Mutating a nanobody against a Bacteroidota acyl-CoA thioester hydrolase

The target is an acyl-CoA thioester hydrolase from Bacteroidota: MTNSSNSAKFSHTIQVQAEDIDLLGHVNNVVYLRWVQEVATAHWHYAATENLKKLYLWVVLRHEIDYLRPAFLTDQIQGFTWVGEHQGAKFDRFVTLYRAGSEQLLASAKTTWCLLDATTLRPKRIDQDILAIL

The starting nanobody, numbered sequentially like the target, is: DVQLQASGGGSVQAGGSLRLSCVASQNVSSFQLTGWYRQVPGSQRERVALIFGGNIDYAGSVEGRFTISRDNAKNSIYLQMNNLKPEDSAVYYCRADRRREYWGQGTQVTVSS

A model of the two together, with the target as the first chain:
Amino acid sequence: MTNSSNSAKFSHTIQVQAEDIDLLGHVNNVVYLRWVQEVATAHWHYAATENLKKLYLWVVLRHEIDYLRPAFLTDQIQGFTWVGEHQGAKFDRFVTLYRAGSEQLLASAKTTWCLLDATTLRPKRIDQDILAIL
Amino acid sequence: DVQLQASGGGSVQAGGSLRLSCVASQNVSSFQLTGWYRQVPGSQRERVALIFGGNIDYAGSVEGRFTISRDNAKNSIYLQMNNLKPEDSAVYYCRADRRREYWGQGTQVTVSS
Repeated sequence: MTNSSNSAKFSHTIQVQAEDIDLLGHVNNVVYLRWVQEVATAHWHYAATENLKKLYLWVVLRHEIDYLRPAFLTDQIQGFTWVGEHQGAKFDRFVTLYRAGSEQLLASAKTTWCLLDATTLRPKRIDQDILAIL
Repeated sequence: DVQLQASGGGSVQAGGSLRLSCVASQNVSSFQLTGWYRQVPGSQRERVALIFGGNIDYAGSVEGRFTISRDNAKNSIYLQMNNLKPEDSAVYYCRADRRREYWGQGTQVTVSS
């Protein structure tokens, strides 16, 4: 059991699929955005209790993504995510995507998420129940 | 914006030890990747030691002799280098990643036989 794994940022591994590859032989840029959302969603599902998942939904308001290096069919992708500032119902989230094995940074994103009450579908202010787990 | 300042390089005879330090402008626990690379003039920068995704990885040429560590209280990343060899002579750069890759300015290590 290692001390560094307990303090490491949440990570999630993604396999590149043949359908992700464009005519130029690289992963299509739209796929990177799908991966960004997949990593973010994986973190929420890991961190939130079943009750919190029933109470709340998240919707994306904005993505800002930098495409730094191409990805290929032979790659395994390792994503990391953490949250930034929050205000009202909005929470900033960061995702970085790496090529595993080489530790090359492929993309870096900032996503603005909005918390909704799952029953009313109205924005819900970010409070301690969310802050404690993210 | 992340700033990294490397220090601890110098001249030492073969078999000696040095400890490199890299002070970060923010908490080192916030980085998903921290590590040390080295570069000899005319060559590409090579990985020496990394902490990445909770795992520690060393280049084969330094395994057993070098140790990477972090000190959250001092916002510092260290490379303890023991049993130094002339082929370890290089400029050593620390790296830390947050939203981007960030690099220290480098510190020269010179090992004489």

All structures and effects on binding here are a model's predictions, and none has been measured.

The first candidate combines Ser30Gly in CDR1 with Arg95Glu in CDR3, and its predicted binding is much weaker than the starting design's. Originally, Ser30 makes a backbone hydrogen bond with target Lys9, and Arg95 bonds to the backbone of target Glu103. The mutant has no reliable placement. An acid beside Glu103 may be repelled, though glycine could also loosen CDR1. The starting design remains the current lead.

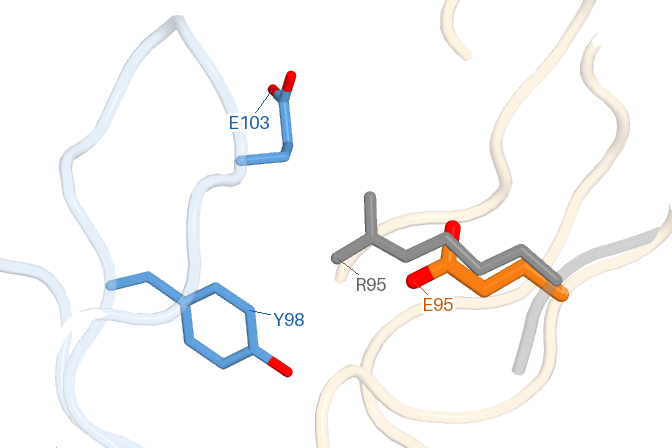
Arg95Glu laid onto the earlier pose near target Tyr98 and Glu103, with the old side chain gray, the new one orange and target residues blue. These views use one predicted model apiece and draw its polar contacts as dashes; a bond that most other predictions lack is treated as absent in the text.

With Ser29Asp in CDR1 and Arg98Thr in CDR3, predicted binding is stronger. Position 29 only grazes target Ser7, before and after. Arg98 lay against target Trp82 but held its positive charge near target Lys9. Threonine just brushes these residues and target Thr96, while binder Gln32 gains a hydrogen bond to Lys9. Relief of repulsion is a plausible cause, although neither mutation is tested alone. This candidate becomes the current lead.

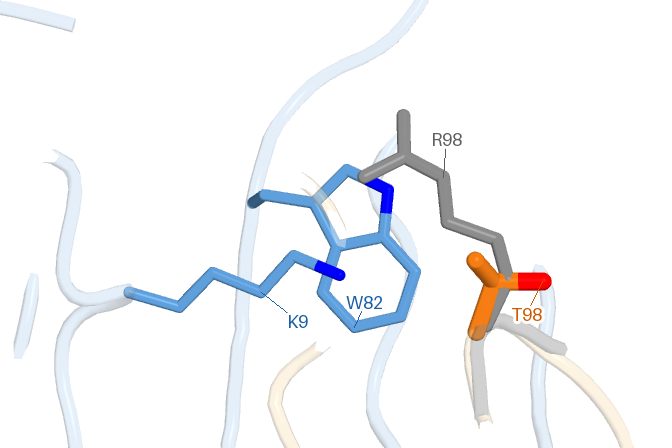
Arg98Thr beside target Lys9 and Trp82.

Pairing Gln32Asn with Leu33Phe in CDR1 makes predicted binding much weaker. In the current lead, Gln32 hydrogen bonds to target Lys9, Thr96 and Tyr98 and rests against target Phe80, while Leu33 contacts target Glu103. The model cannot place the mutant with confidence. The shorter asparagine may miss some of those partners, or phenylalanine may crowd the interface. Both are discarded.

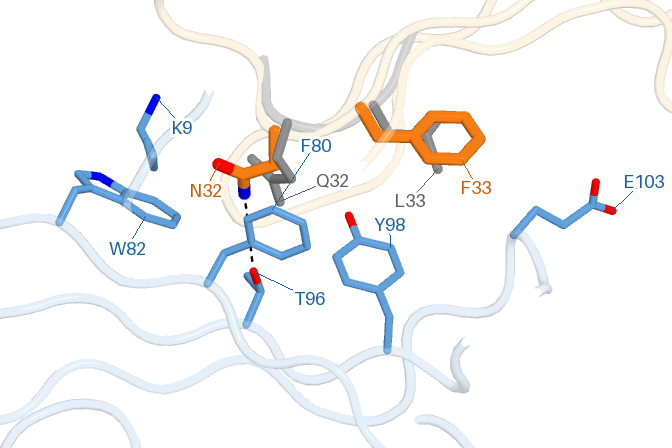
Gln32Asn and Leu33Phe with target Lys9, Phe80, Thr96, Tyr98 and Glu103.

Thr98Glu and Arg99Asp, neighbors in CDR3, also give far weaker predicted binding, with no dependable docking. Thr98 had only light contacts, but Arg99 lay against target Trp82 and Phe94 and made a backbone hydrogen bond with target Ser108. Aspartate lacks the long hydrocarbon stretch that lets arginine cover aromatic rings, which may explain the loss. The current lead stands.

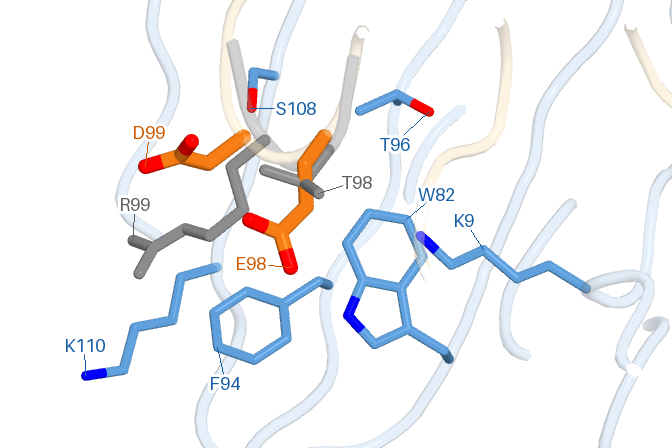
Thr98Glu and Arg99Asp laid onto the earlier pose near target Lys9, Trp82, Phe94 and Ser108.

The single CDR3 mutation Arg100Tyr strengthens predicted binding. Arg100 formed a salt bridge with target Asp66 in the starting design, but in the current lead it merely skims target Leu105. Tyrosine hydrogen bonds to Asp66 and packs against target Ser108. Its rigid ring and hydroxyl seem to engage this strand surface better than the flexible arginine does, and the mutation is carried forward.

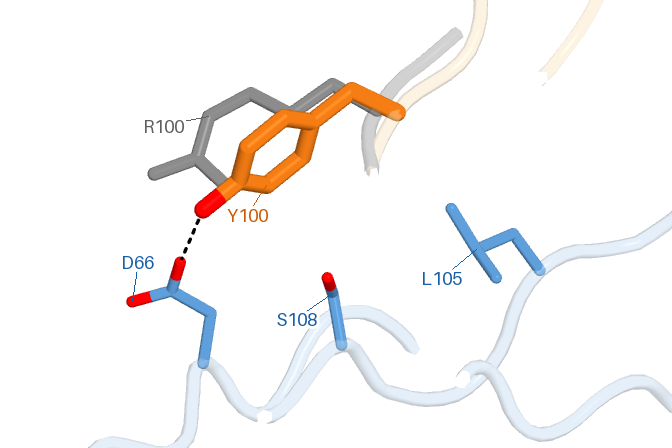
Arg100Tyr among target Asp66, Leu105 and Ser108.

Introducing Leu50Arg and Phe52Tyr in CDR2 weakens predicted binding. Position 50 goes from slight contact with target Glu103 to a salt bridge, and Tyr52 sits against target Phe80 and Tyr98 as phenylalanine did. These contacts do not explain the decline, but they show that a new salt bridge need not improve a design. Neither mutation is kept.

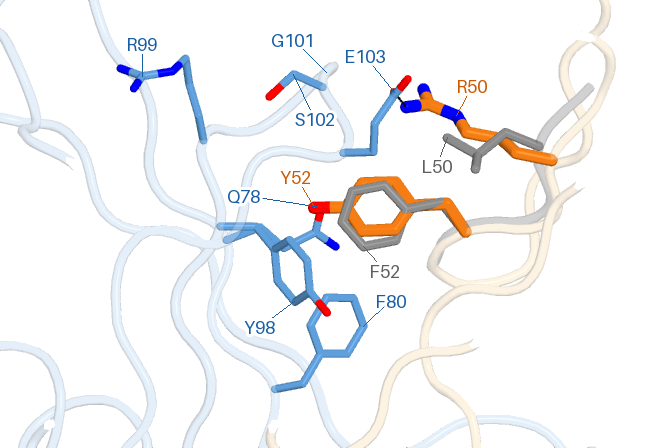
Leu50Arg and Phe52Tyr near target Phe80, Tyr98 and Glu103.

For Arg95Lys with Arg99Trp in CDR3, predicted binding is much weaker, and the complex is too uncertain to interpret. Arg95 had packed against target Glu103 and bonded to its backbone, while Arg99 contacted target Phe94 and Ser108. Lysine keeps the charge but lacks arginine's hydrogen bonding geometry, and tryptophan may be too broad for its site. Either could be responsible, and both arginines stay.

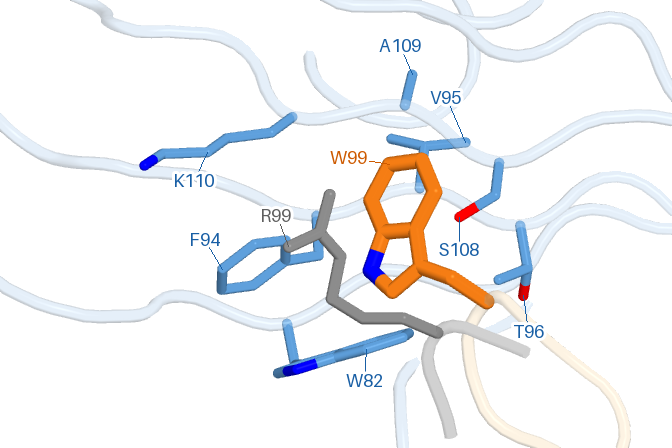
Arg99Trp laid onto the earlier pose near target Trp82, Phe94 and Ser108.

Asp29Glu in CDR1 leaves predicted binding essentially unchanged. Aspartate grazes target Ser7, and glutamate grazes target Ala8. At the rim of the interface, the length of the acid apparently matters little. The current lead keeps Asp29.

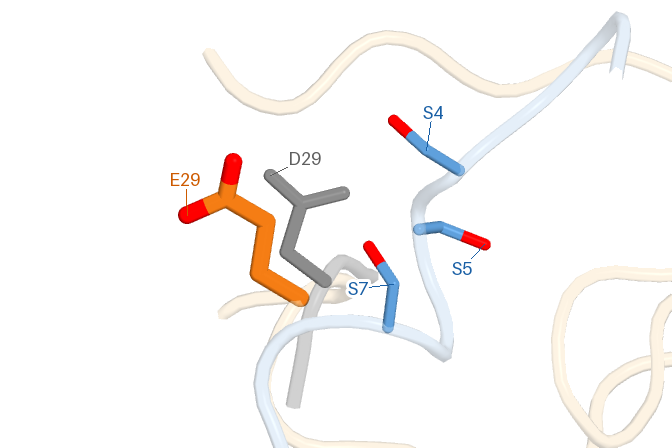
Asp29Glu near target Ser4, Ser5 and Ser7.

A candidate with Gln32Val in CDR1 and Gly54Asp and Asp57Lys in CDR2 shows about the same predicted binding as the current lead. Valine gives up the glutamine's hydrogen bonds but packs against target Phe80, Trp82 and Tyr98. Positions 54 and 57 previously had no lasting contacts; now Asp54 brushes target Ala8 and Lys57 forms a salt bridge with target Glu103. Binder Phe52 gains contact with target Gln78 and Glu103, while binder Ser30 loses its bond to target Lys9. Gains and losses may cancel, and the candidate is not adopted.

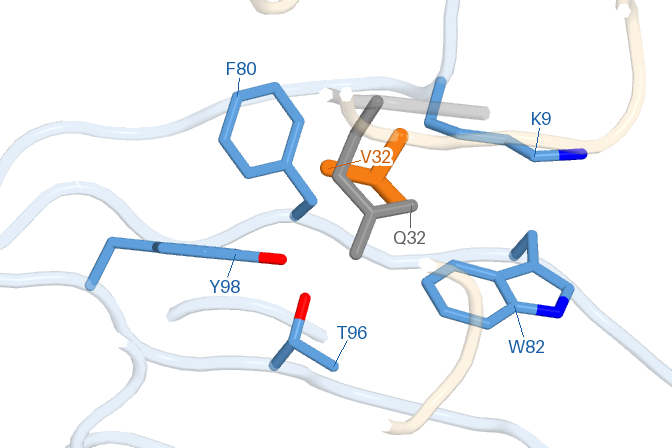
Gln32Val with target Lys9, Phe80, Trp82, Thr96 and Tyr98.

Ser30Thr and Gln32Asn in CDR1, together with Tyr100Ile in CDR3, yield much weaker predicted binding. Position 30 loses its backbone bond to target Lys9. Asn32 touches target Lys9 and Trp82 and still bonds to target Thr96, but no longer engages target Phe80 or Tyr98. Ile100, lacking a hydroxyl, trades target Asp66 and Ser108 for contact with target Leu68. The lost hydrogen bonds probably contribute, and the current lead is retained.

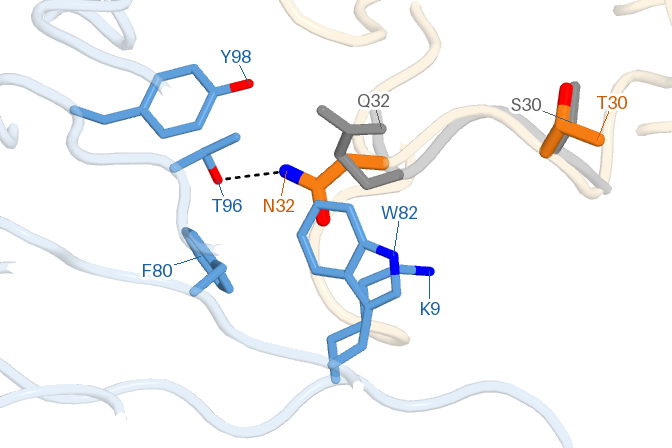
Ser30Thr and Gln32Asn near target Lys9, Phe80, Thr96 and Tyr98, with the old binder laid onto the new pose.

When Phe52Leu in CDR2 joins Asp97Gly and Tyr100Lys in CDR3, predicted binding is far weaker. The nanobody docks differently, with position 52 leaving target Phe80 and Tyr98 for target Asp129 and Ile133. Gly97 and Lys100 find no stable partners, whereas Asp97 bonded to target Tyr98 and Tyr100 to target Asp66. Removing these anchors together probably undermines the original arrangement. The candidate is set aside.

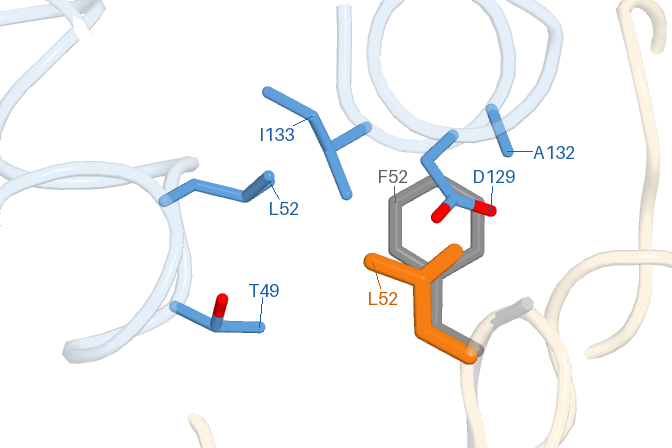
Phe52Leu near target Asp129 and Ile133, with the old binder laid onto the new pose.

Ile51Phe and Asp57Lys in CDR2, combined with Thr98Glu in CDR3, give stronger predicted binding. Position 51 has no sustained target contact before or after. Lys57 again pairs with target Glu103, replacing a like charge with an opposite one, and Glu98 packs against target Trp82, which threonine hardly reached. Binder Phe52 adds contact with target Gln78 and Glu103, and binder Glu101 bonds to the backbone of target Leu105, although binder Arg95 stops packing against Glu103. No single mutation can be credited, but Glu98 is tolerated here, which points toward Arg99Asp as the trouble in their earlier pairing. This candidate becomes the current lead.

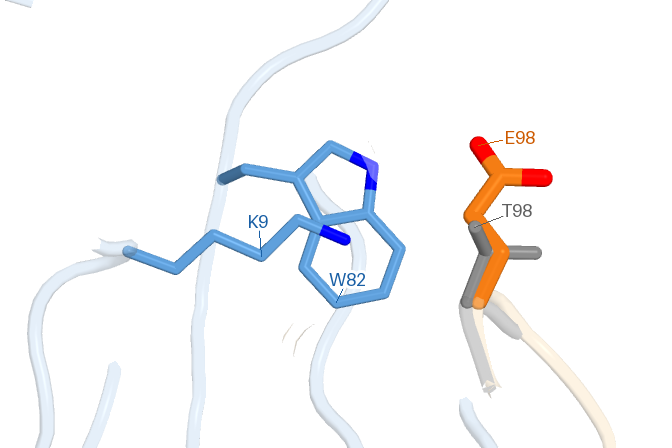
Thr98Glu beside target Lys9 and Trp82.

Predicted binding with Leu33Ser in CDR1, Leu50Val in CDR2 and Glu98Tyr in CDR3 is weaker. Both leucines had packed against target Glu103, and their smaller replacements scarcely reach it. The new tyrosine hydrogen bonds to target Trp82 and adds contact with target Lys9, but binder Gln32 loses its own bond to Lys9. Thinner packing around Glu103 may outweigh what the tyrosine adds. The current lead is unchanged.

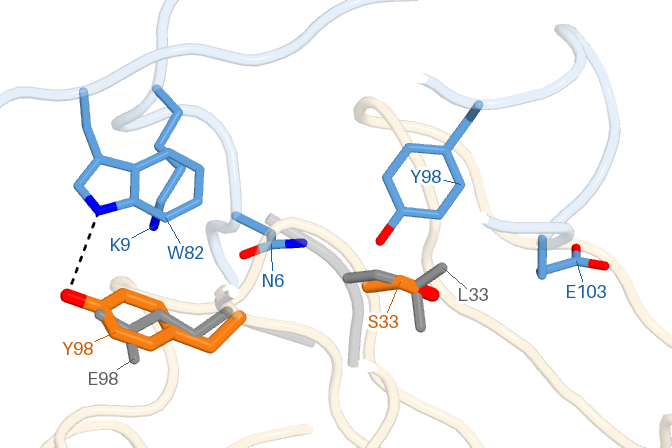
Leu33Ser and Glu98Tyr with target Lys9, Trp82, Tyr98 and Glu103.

Phe31Gln in CDR1 makes predicted binding much weaker. Phe31 only brushes target Lys9, yet without it no credible complex emerges. Target contacts do not account for this; the ring may instead support the loop that presents binder Ser30 and Gln32. Phenylalanine stays.

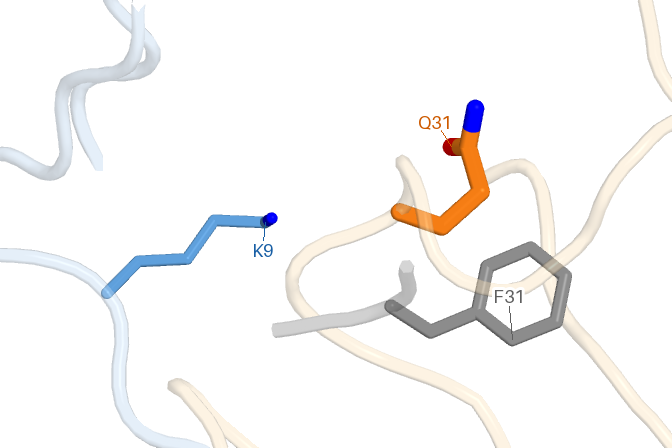
Phe31Gln near target Lys9.

With Asp97Tyr in CDR3, predicted binding is likewise far weaker. Asp97 lies against target Tyr98 and hydrogen bonds to it, and the mutant cannot be placed reliably. A bulky ring probably cannot reproduce the close polar fit of the small carboxylate, so aspartate is retained.

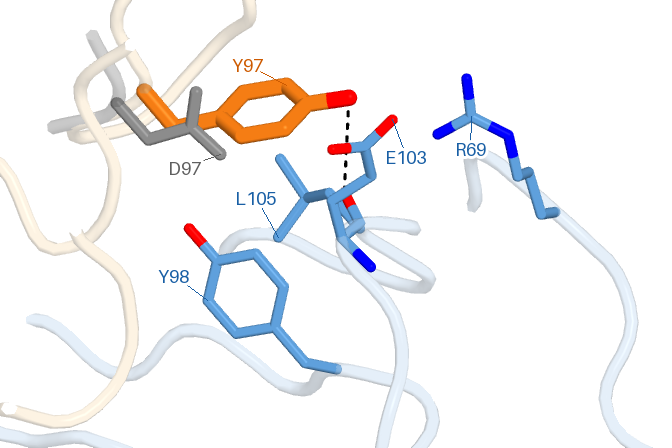
Asp97Tyr among target Arg69, Tyr98, Glu103 and Leu105.

The best design overall carries Ser29Asp, Ile51Phe, Asp57Lys, Arg98Glu and Arg100Tyr. Its interface is modelled with confidence, and its predicted binding is much stronger than at the start.

Its sequence is: DVQLQASGGGSVQAGGSLRLSCVASQNVDSFQLTGWYRQVPGSQRERVALFFGGNIKYAGSVEGRFTISRDNAKNSIYLQMNNLKPEDSAVYYCRADERYEYWGQGTQVTVSS

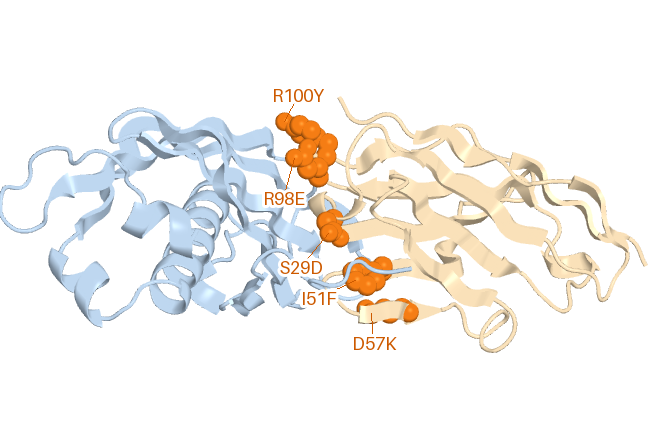
The final complex, with the target pale blue, the binder pale orange and side chains that differ from the start as orange spheres.

The predictions favor a binder that meets the target's aromatic strand surface with both packing and hydrogen bonds. Binder Phe52 covers target Phe80 and Tyr98, Asp97 bonds to that tyrosine, and Gln32 links it with target Lys9 and Thr96, although valine at 32 is tolerated in one combination. Binder Arg99 lays a long side chain against target Phe94, and Tyr100 offers a ring and hydroxyl to target Ser108 and Asp66. Around target Glu103, the favored arrangement has positive residues at binder positions 47, 57 and 95 and leucines at 33 and 50. Binder Glu101 complements target Arg69, and a neutral threonine or acidic glutamate suits binder position 98, near target Lys9.

The predictions argue most directly against replacing binder Phe31 with glutamine or Asp97 with tyrosine. Less certainly, because those mutations come in groups, they discourage a positive charge at binder position 98, asparagine at 32, smaller residues at 33 and 50, and replacement of Arg95 or Arg99.